# Side-chain swaps in a nanobody against a PPR domain protein

The target is a PROP1-like PPR domain-containing protein from Hologalegina.

Target sequence: MRMLASGVSPNAYTYAVLIRVLVKDAKFLKDAKEYVLEMMDKGMRPNAETYTAVFKGLVREEKLDEAVQLLEQMKAKGFVPDEKAVGEVLADKRGSVFRNVMNILFGN

Starting nanobody, numbered sequentially rather than by an antibody scheme: QVQLVESGGGSVQAGGSLRLSCAASGNVSSILIMGWFRQGPGKEREGVASIIVVFGKTYYTDSVKGRFTISQDNAKNTIYLQMNSLKPEDTAMYFCAGTAVDEDSGSGFTIVMYWGRGTQVTVSS

Co-folded model of the target and the binder:
């Protein structure tokens, strides 16, 4: 029984589920970003569902500078997010915002 | 399934303290987040404090920061809410809540929210 996981390290699944819960509430988006970066620091690779959930939350809350910052931090840790997956999440924004963010992120 | 049972509510004068407990039982290893919500008379239920159980990271609504402390005891599958410097506006029914994962449905997972029955806290002037 492990409600309080003494001696058990979180795995990628634990992070993915936690992040998906956190992104639903604007006040926890910062924590969701931090957990994506934390799992990478521990040698885990976030799957597309996990990191796009965070980007989607940031776009929903109009925090596009934070989305750019997150992408830069992921790249600095040696992880290049799937451009198609990120672009699909961002496609709902106004065209100029979308083009600016995609140009900054991927040189488009 | 998860069951949550609160205790520790009661009446206290303004400035006083109370400590609430919430014991979890059942499939407790599936719990990711536990916390406290409250609902005052004629008000909507609001979050008070929460803890991510595997990391011990805590969160508080602004109106209770510095006065309330959420904590956990892993040997007892229990979280606590230490409420200090209580004010009349803290009067509410306090509910324990837990966010858990159900992994038994195919290739995905489902998030389930469990609630206790609540414990009354009354703060008089």
């Amino acid at each position: 029984m492990r409600m309080l996981a003494s001696g058990v390290s979180p795995n990628a699944y634990t992070y993915a589920v936690l992040i998906r819960v956190l992104v639903k509430d604007a006040k926890f988006l910062k924590d969701a970003k931090e957990y994506v970066l934390e799992m990478m620091d521990k040698g885990m690779r976030p799957n597309a569902e996990t990191y796009t959930a965070v980007f989607k939350g940031l776009v929903r809350e109009e925090k596009l500078d934070e989305a750019v910052q997150l992408l830069e931090q992921m790249k600095a840790k040696g992880f290049v997010p799937d451009e198609k997956a990120v672009g699909e999440v961002l496609a709902d924004k106004r065209g100029s915002v979308f083009r600016n963010v995609m140009n900054i992120l991927f040189g488009n | 399934q998860v069951q949550l049972v609160e205790s520790g509510g009661g009446s206290v004068q303004a400035g006083g303290s109370l400590r609430l407990s919430c014991a979890a039982s059942g499939n407790v290893s599936s719990i990711l987040i536990m916390g406290w919500f409250r609902q005052g008379p004629g008000k909507e239920r609001e979050g008070v404090a929460s803890i991510i159980v595997v990391f011990g990271k805590t969160y508080y609504t602004d109106s209770v920061k510095g006065r309330f402390t959420i904590s956990q005891d892993n040997a007892k599958n229990t979280i606590y809410l230490q409420m200090n410097s209580l004010k009349p506006e803290d009067t509410a029914m306090y509910f324990c809540a837990g966010t858990a994962v159900d992994e038994d449905s195919g290739s995905g997972f489902t998030i389930v929210m469990y609630w206790g029955r609540g414990t009354q806290v009354t703060v008089s002037s």

All structures and outcomes here come from computation, and none from experiment.

Mutant 1. Val28Thr changes a binder residue in CDR1 that rests against target Met3. The swap is predicted to leave the binder neither more nor less potent, so the starting design remains the incumbent, the best design so far. Threonine only grazes Met3, which suggests that close hydrophobic packing here matters little.

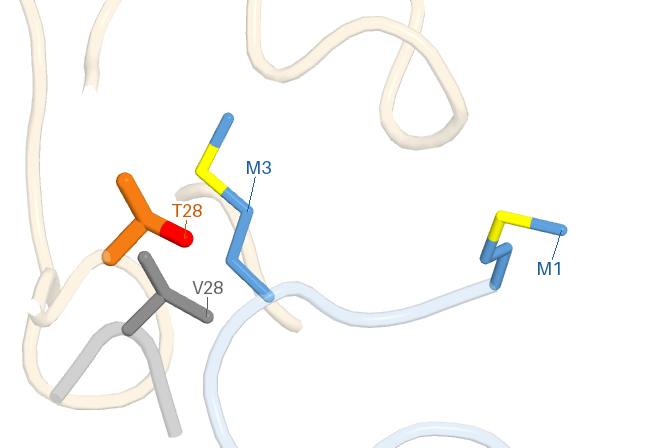
Val28Thr near target Met1 and Met3, with the old side chain gray, the new one orange and target residues blue. The close-ups each come from a single predicted structure, whose polar contacts are dashed; the text follows the consensus of the predictions, so the two can differ.

Mutant 2. Phe55Asn and Phe109Asp replace two aromatics: Phe55 in CDR2 lies against target Pro10, Tyr15, Leu18 and Tyr35, and Phe109 in CDR3 against target Tyr13, Val17 and Arg20. The pair appears detrimental to predicted binding and is dropped. The binder cannot be placed reliably, so its new contacts are unknown. Small polar groups probably cover these largely hydrophobic patches poorly, though neither swap can be singled out.

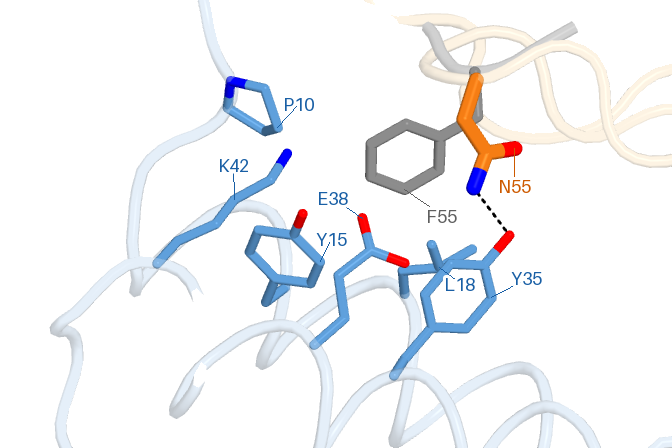
Phe55Asn with target Pro10, Tyr15, Leu18 and Tyr35.

Mutant 3. Val28Thr returns alongside Leu32Tyr, also in CDR1; the old residues touch target Met3 and Val17, respectively. The computed effect is favorable for binding, and both swaps enter the incumbent. Thr28 keeps Met3, while Tyr32 spans target Leu4, Val17 and Leu18. Binder Asn77 gains a hydrogen bond to the target Met1 backbone and binder Ile111 reaches target Lys24, although binder Ile33 and Val101 let go of target Leu18 and Tyr13, respectively. Since Val28Thr alone is neutral, the likely contributor is the tyrosine, whose ring bridges loop and helix residues.

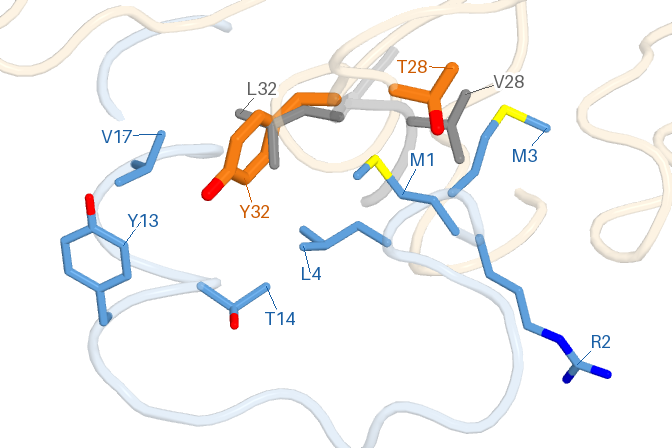
Leu32Tyr and Val28Thr with target Met1, Met3, Leu4 and Val17.

Mutant 4. Glu103Gln and Phe109Leu alter CDR3, where Glu103 contacts and hydrogen-bonds to target Tyr13 and Phe109 now leans on target Arg20. Relative to the incumbent, the pair seems to leave modelled complex formation unaffected and is not kept. Gln103 has no stable contact, whereas Leu109 touches target Tyr13, Val17 and Arg20. The broader packing may offset the lost hydrogen bond, or both may matter little.

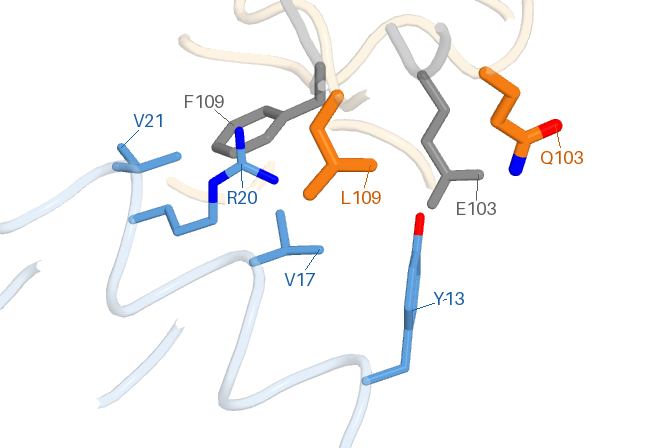
Phe109Leu and Glu103Gln with target Tyr13, Val17, Arg20 and Val21.

Mutant 5. Gly26Asn adds a side chain at a CDR1 position that just brushes target Met1. With this swap, the binder is expected to bind about equally well, and the incumbent stands. Asn26 skims target Met3. Binder Ile31 gains backbone hydrogen bonds with target Met3 and Ala5 and contact with Leu4, while binder Met34 loses Met3. These rearrangements apparently bring no net benefit.

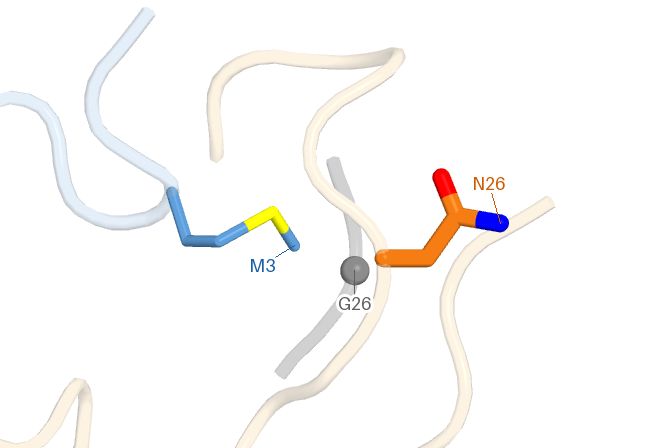
Gly26Asn beside target Met3.

Mutant 6. Ile31Leu moves the branch point of a CDR1 side chain in glancing contact with target Leu4. In the prediction it seems binding-neutral, and Ile31 stays. Leucine meets Leu4 just as lightly, and binder Asn77 loses its hydrogen bond to target Met1. So marginal a contact probably cannot distinguish the two isomers.

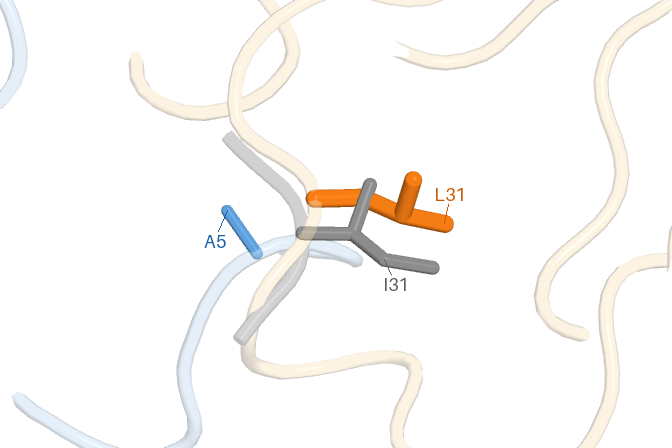
Ile31Leu beside target Ala5.

Mutant 7. Val54Leu lengthens a CDR2 residue that sits against target Leu4 and Thr14. The swap renders the binder more potent in the prediction and joins the incumbent. Leu54 reaches target Pro10, and binder Ile33 picks up target Leu22 and Phe28. The extra carbon plausibly extends the nonpolar surface to the proline ring and helps CDR1 settle against the helical residues.

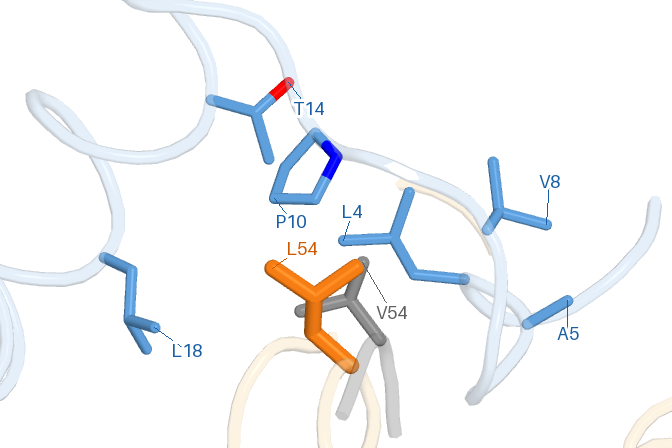
Val54Leu with target Leu4, Pro10, Thr14 and Leu18.

Mutant 8. Met34Arg replaces a CDR1 contact with target Met3, while Phe55Trp enlarges the ring lodged among target Pro10, Tyr15, Leu18 and Tyr35. Together they appear highly detrimental to predicted binding and are discarded. No trustworthy arrangement of the complex emerges. Tryptophan may be too bulky, or arginine may bring charge into a nonpolar contact; this mutant cannot separate the two.

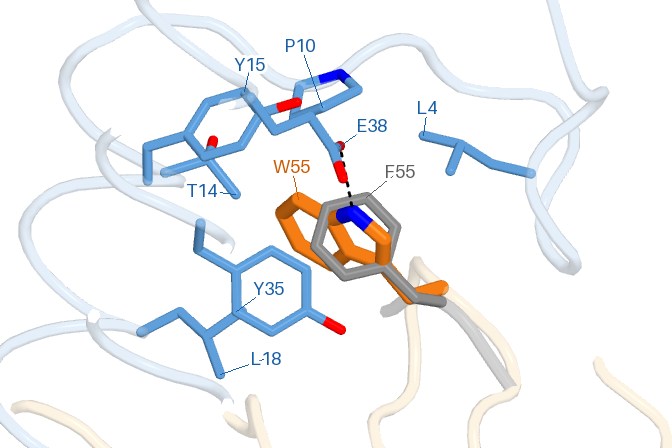
Phe55Trp amid target Pro10, Tyr15, Leu18 and Tyr35.

Mutant 9. Phe55Leu removes the ring from that same patch, and Tyr59Glu replaces a CDR2 residue that grazes target Lys27. The computed effect is strongly unfavorable for binding, so the incumbent holds. The model is too uncertain to assign contacts. Leucine may underfill the patch, and glutamate may be repelled by nearby target Asp31.

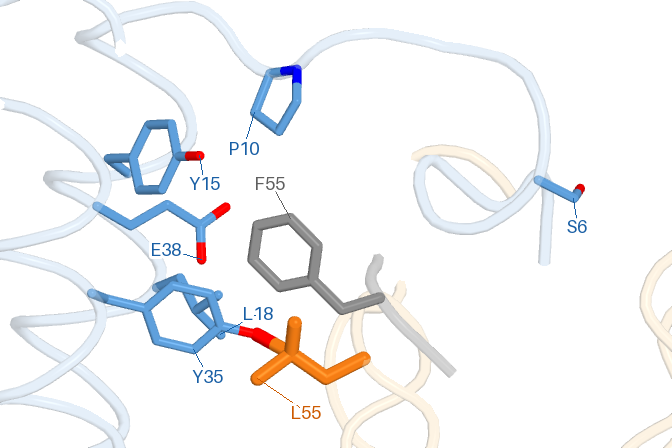
Phe55Leu with target Pro10, Tyr15, Leu18 and Tyr35.

Mutant 10. Asp104His removes a negative charge from a CDR3 position with no lasting target contact. Compared with the incumbent, it seems to leave predicted complex formation unchanged and is set aside. Histidine finds no partner either, which likely explains the indifference.

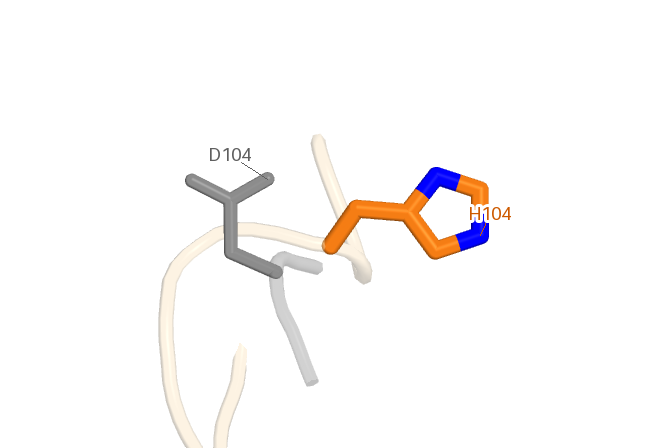
Asp104His, with no target residue near enough to draw.

Mutant 11. Leu54Lys puts a charged side chain where leucine meets target Pro10. If this swap is made, the binder is expected to bind far worse, so Leu54 stays. Lys54 lies against target Thr14 instead. CDR1 also loosens: binder Asn27 and Thr28 lose their hold on target Met1, and binder Ser29 loses a backbone hydrogen bond with target Arg2. A charge is probably costly in this mostly nonpolar spot, and the disturbance seems to spread.

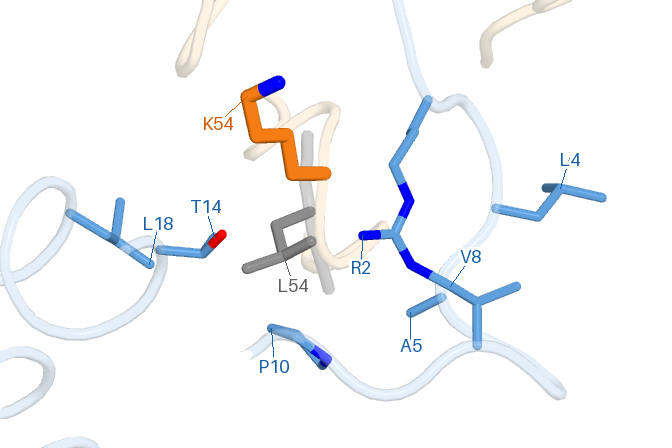
Leu54Lys with target Arg2, Leu4, Pro10 and Thr14.

Mutant 12. Tyr59His is paired with Asp104His; Tyr59 only brushes target Lys27, and Asp104 has no steady partner. The pair seems to help predicted binding, and both swaps are carried forward. His59 rests on target Phe28 and hydrogen-bonds to target Asp31, while His104 remains unengaged. Because Asp104His alone is neutral, the gain probably comes from His59, whose compact polar ring suits adjacent aromatic and acidic residues.

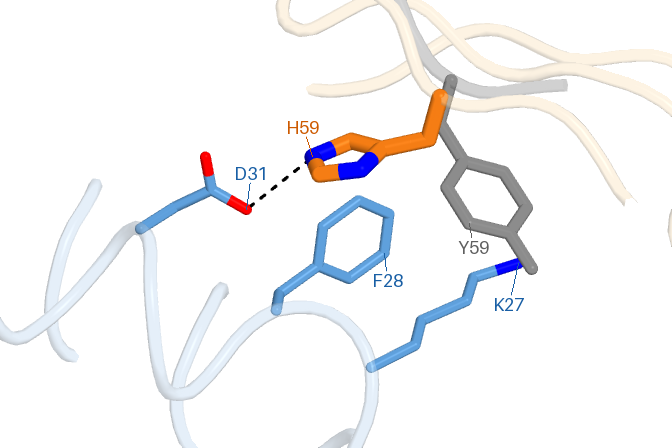
Tyr59His with target Lys27, Phe28 and Asp31.

Mutant 13. Met113Glu introduces an acid at a CDR3 position that makes no persistent target contact. It renders the binder neither more nor less potent in the model and is not adopted. Glu113 is likewise unengaged, presumably lying outside the interface. Binder Ser50 gains contact with target Phe28, without evident benefit.

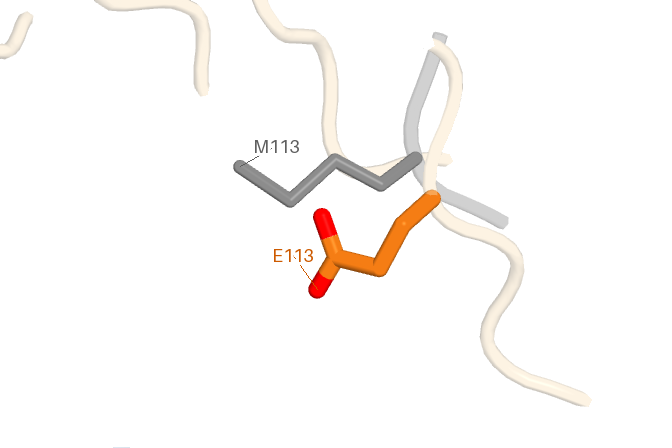
Met113Glu, with no target residue within drawing range.

Mutant 14. Ile31Met changes the light contact with target Leu4, and Leu54His changes the residue now touching target Pro10 and Thr14. The combination appears severely detrimental to computed binding and is rejected. Met31 has no stable contact, His54 touches Leu4 and Thr14 but not Pro10, and binder Ile52 loses target Asp31. A polar residue at 54 is a reasonable suspect given Leu54Lys, although Met31 may contribute.

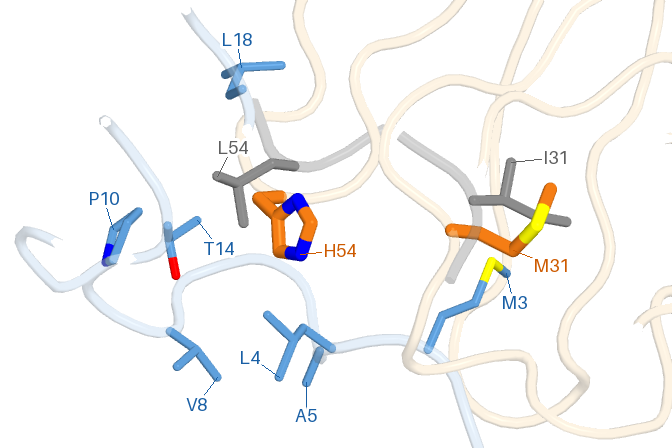
Leu54His and Ile31Met with target Leu4, Ala5, Pro10 and Thr14.

Mutant 15. Tyr32Trp enlarges the ring spanning target Leu4, Val17 and Leu18. Its predicted effect on binding is very unfavorable, and Tyr32 is retained. Tryptophan keeps those partners and adds target Thr14, but binder Leu54 loses both Pro10 and Thr14, and binder Asn74 loses its hydrogen bond to the Leu4 backbone. The larger ring probably crowds out Leu54, so a local gain in contact comes at a neighbor's expense.

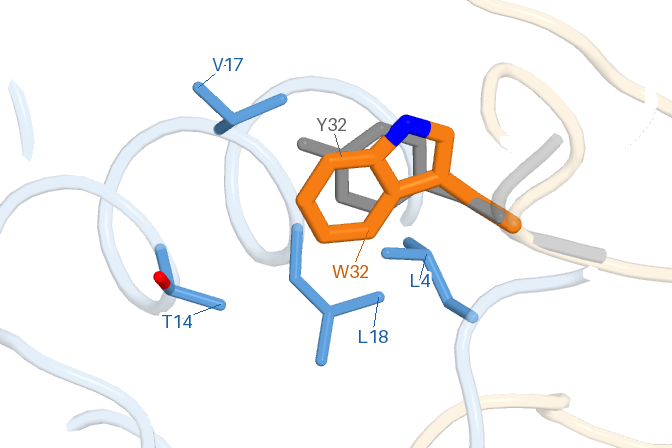
Tyr32Trp with target Leu4, Thr14, Val17 and Leu18.

Mutant 16. Phe55Ile and Lys57Met alter CDR2, where Phe55 contacts target Pro10, Tyr15, Leu18 and Tyr35, and Lys57 forms salt bridges with target Asp31 and Glu34. Relative to the incumbent, they seem to disfavor modelled complex formation sharply, and neither is kept. No dependable binding geometry is found. Methionine cannot form salt bridges and isoleucine lacks a flat ring; either loss, or both, could be responsible.

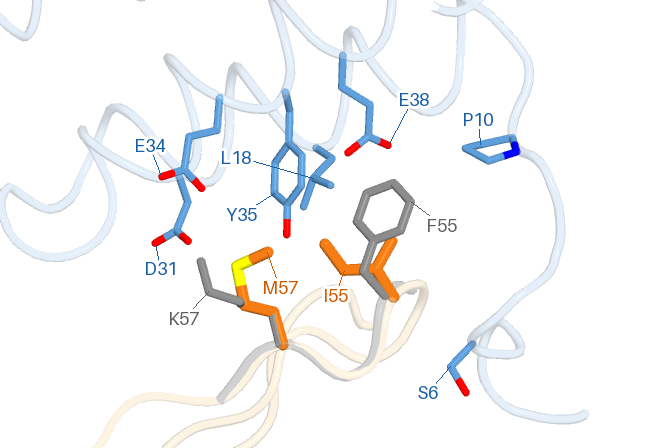
Phe55Ile and Lys57Met laid onto the earlier design's pose, with target Pro10, Leu18, Asp31, Glu34 and Tyr35.

Mutant 17. Ile31Gly removes the side chain that skims target Leu4, and Ser50Val changes a CDR2 residue that skims target Phe28. With both swaps, the binder is expected to bind much worse, and the incumbent stays. Gly31 has no steady contact, Val50 presses on Phe28, and the binder shifts. Its Glu46, Ile33 and Phe55 gain target Lys27 (a salt bridge), Leu18 and Thr14, respectively, while its Tyr32, Ile33 and Ile52 lose target Leu18, Phe28 and Leu22. Glycine may loosen CDR1, or valine may displace Ile33.

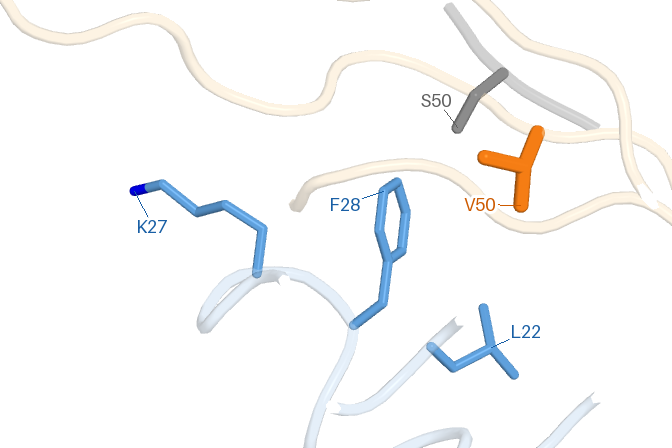
Ser50Val with target Leu22, Lys27 and Phe28.

Mutant 18. Tyr32His puts a smaller, more polar ring where tyrosine covers target Leu4, Val17 and Leu18. It seems to hurt predicted binding and is not kept. His32 only grazes Val17 and Leu18, and binder Leu54 loses target Pro10, although binder Lys57 adds packing against target Asp31. Histidine probably offers too little nonpolar surface to fill the site.

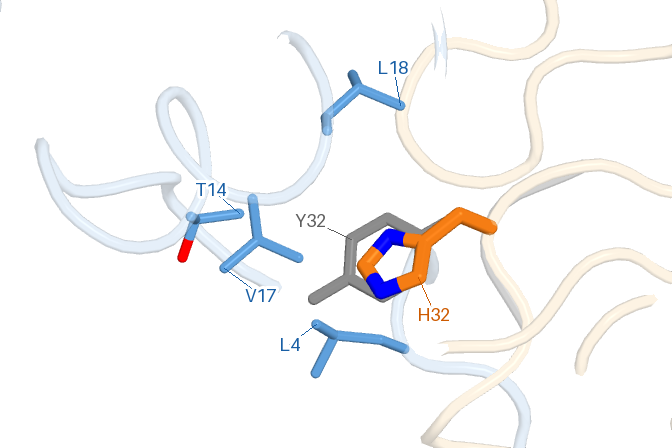
Tyr32His with target Leu4, Thr14, Val17 and Leu18.

The best design overall is mutant 12, carrying Val28Thr, Leu32Tyr, Val54Leu, Tyr59His and Asp104His. It is predicted to bind far better than the starting nanobody, with moderate confidence in the modelled interface.

Final sequence: QVQLVESGGGSVQAGGSLRLSCAASGNTSSIYIMGWFRQGPGKEREGVASIIVLFGKTHYTDSVKGRFTISQDNAKNTIYLQMNSLKPEDTAMYFCAGTAVDEHSGSGFTIVMYWGRGTQVTVSS

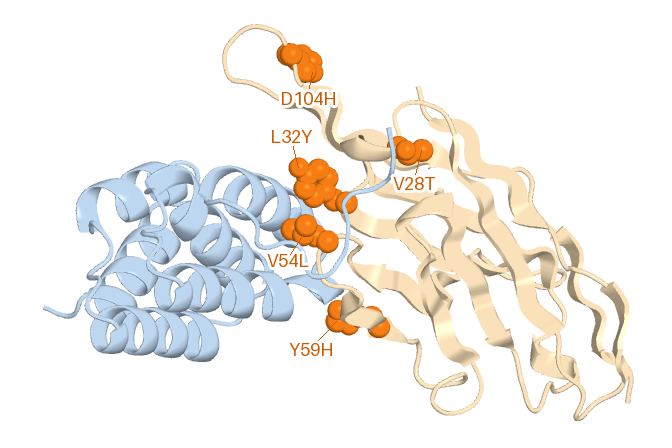
The whole final complex, with the target pale blue, the binder pale orange and side chains that differ from the start as orange spheres.

The predictions favor a binder that covers the target's hydrophobic surface around Leu18 with closely fitted CDR1 and CDR2 side chains. At binder position 32, tyrosine does better than leucine, the smaller histidine or the bulkier tryptophan. Position 54 favors leucine, which is nonpolar and long enough to reach target Pro10. Phenylalanine is the safest choice at 55, since every mutant replacing it fares worse, though each also carries a second swap. Binder Ile33 and Ile52 extend this packing to target Leu22 and Phe28.

Beside that surface, the models favor partners for the target's acids: binder Lys57 pairs with Asp31 and Glu34, and binder His59 hydrogen-bonds to Asp31 while touching Phe28. Binder Thr28 and the framework residues Asn74 and Asn77 hold the backbone of the target's N-terminal loop. Swaps at binder positions 26, 104 and 113 make little difference, as do the conservative ones tried at 31, 103 and 109. The predictions argue against charged or polar residues at 54 and a ring at 32 that crowds its neighbors. Less certainly, because the evidence comes from paired swaps, they also argue against acids at 59 or 109, arginine at 34, losing the lysine at 57, and glycine at 31 combined with valine at 50.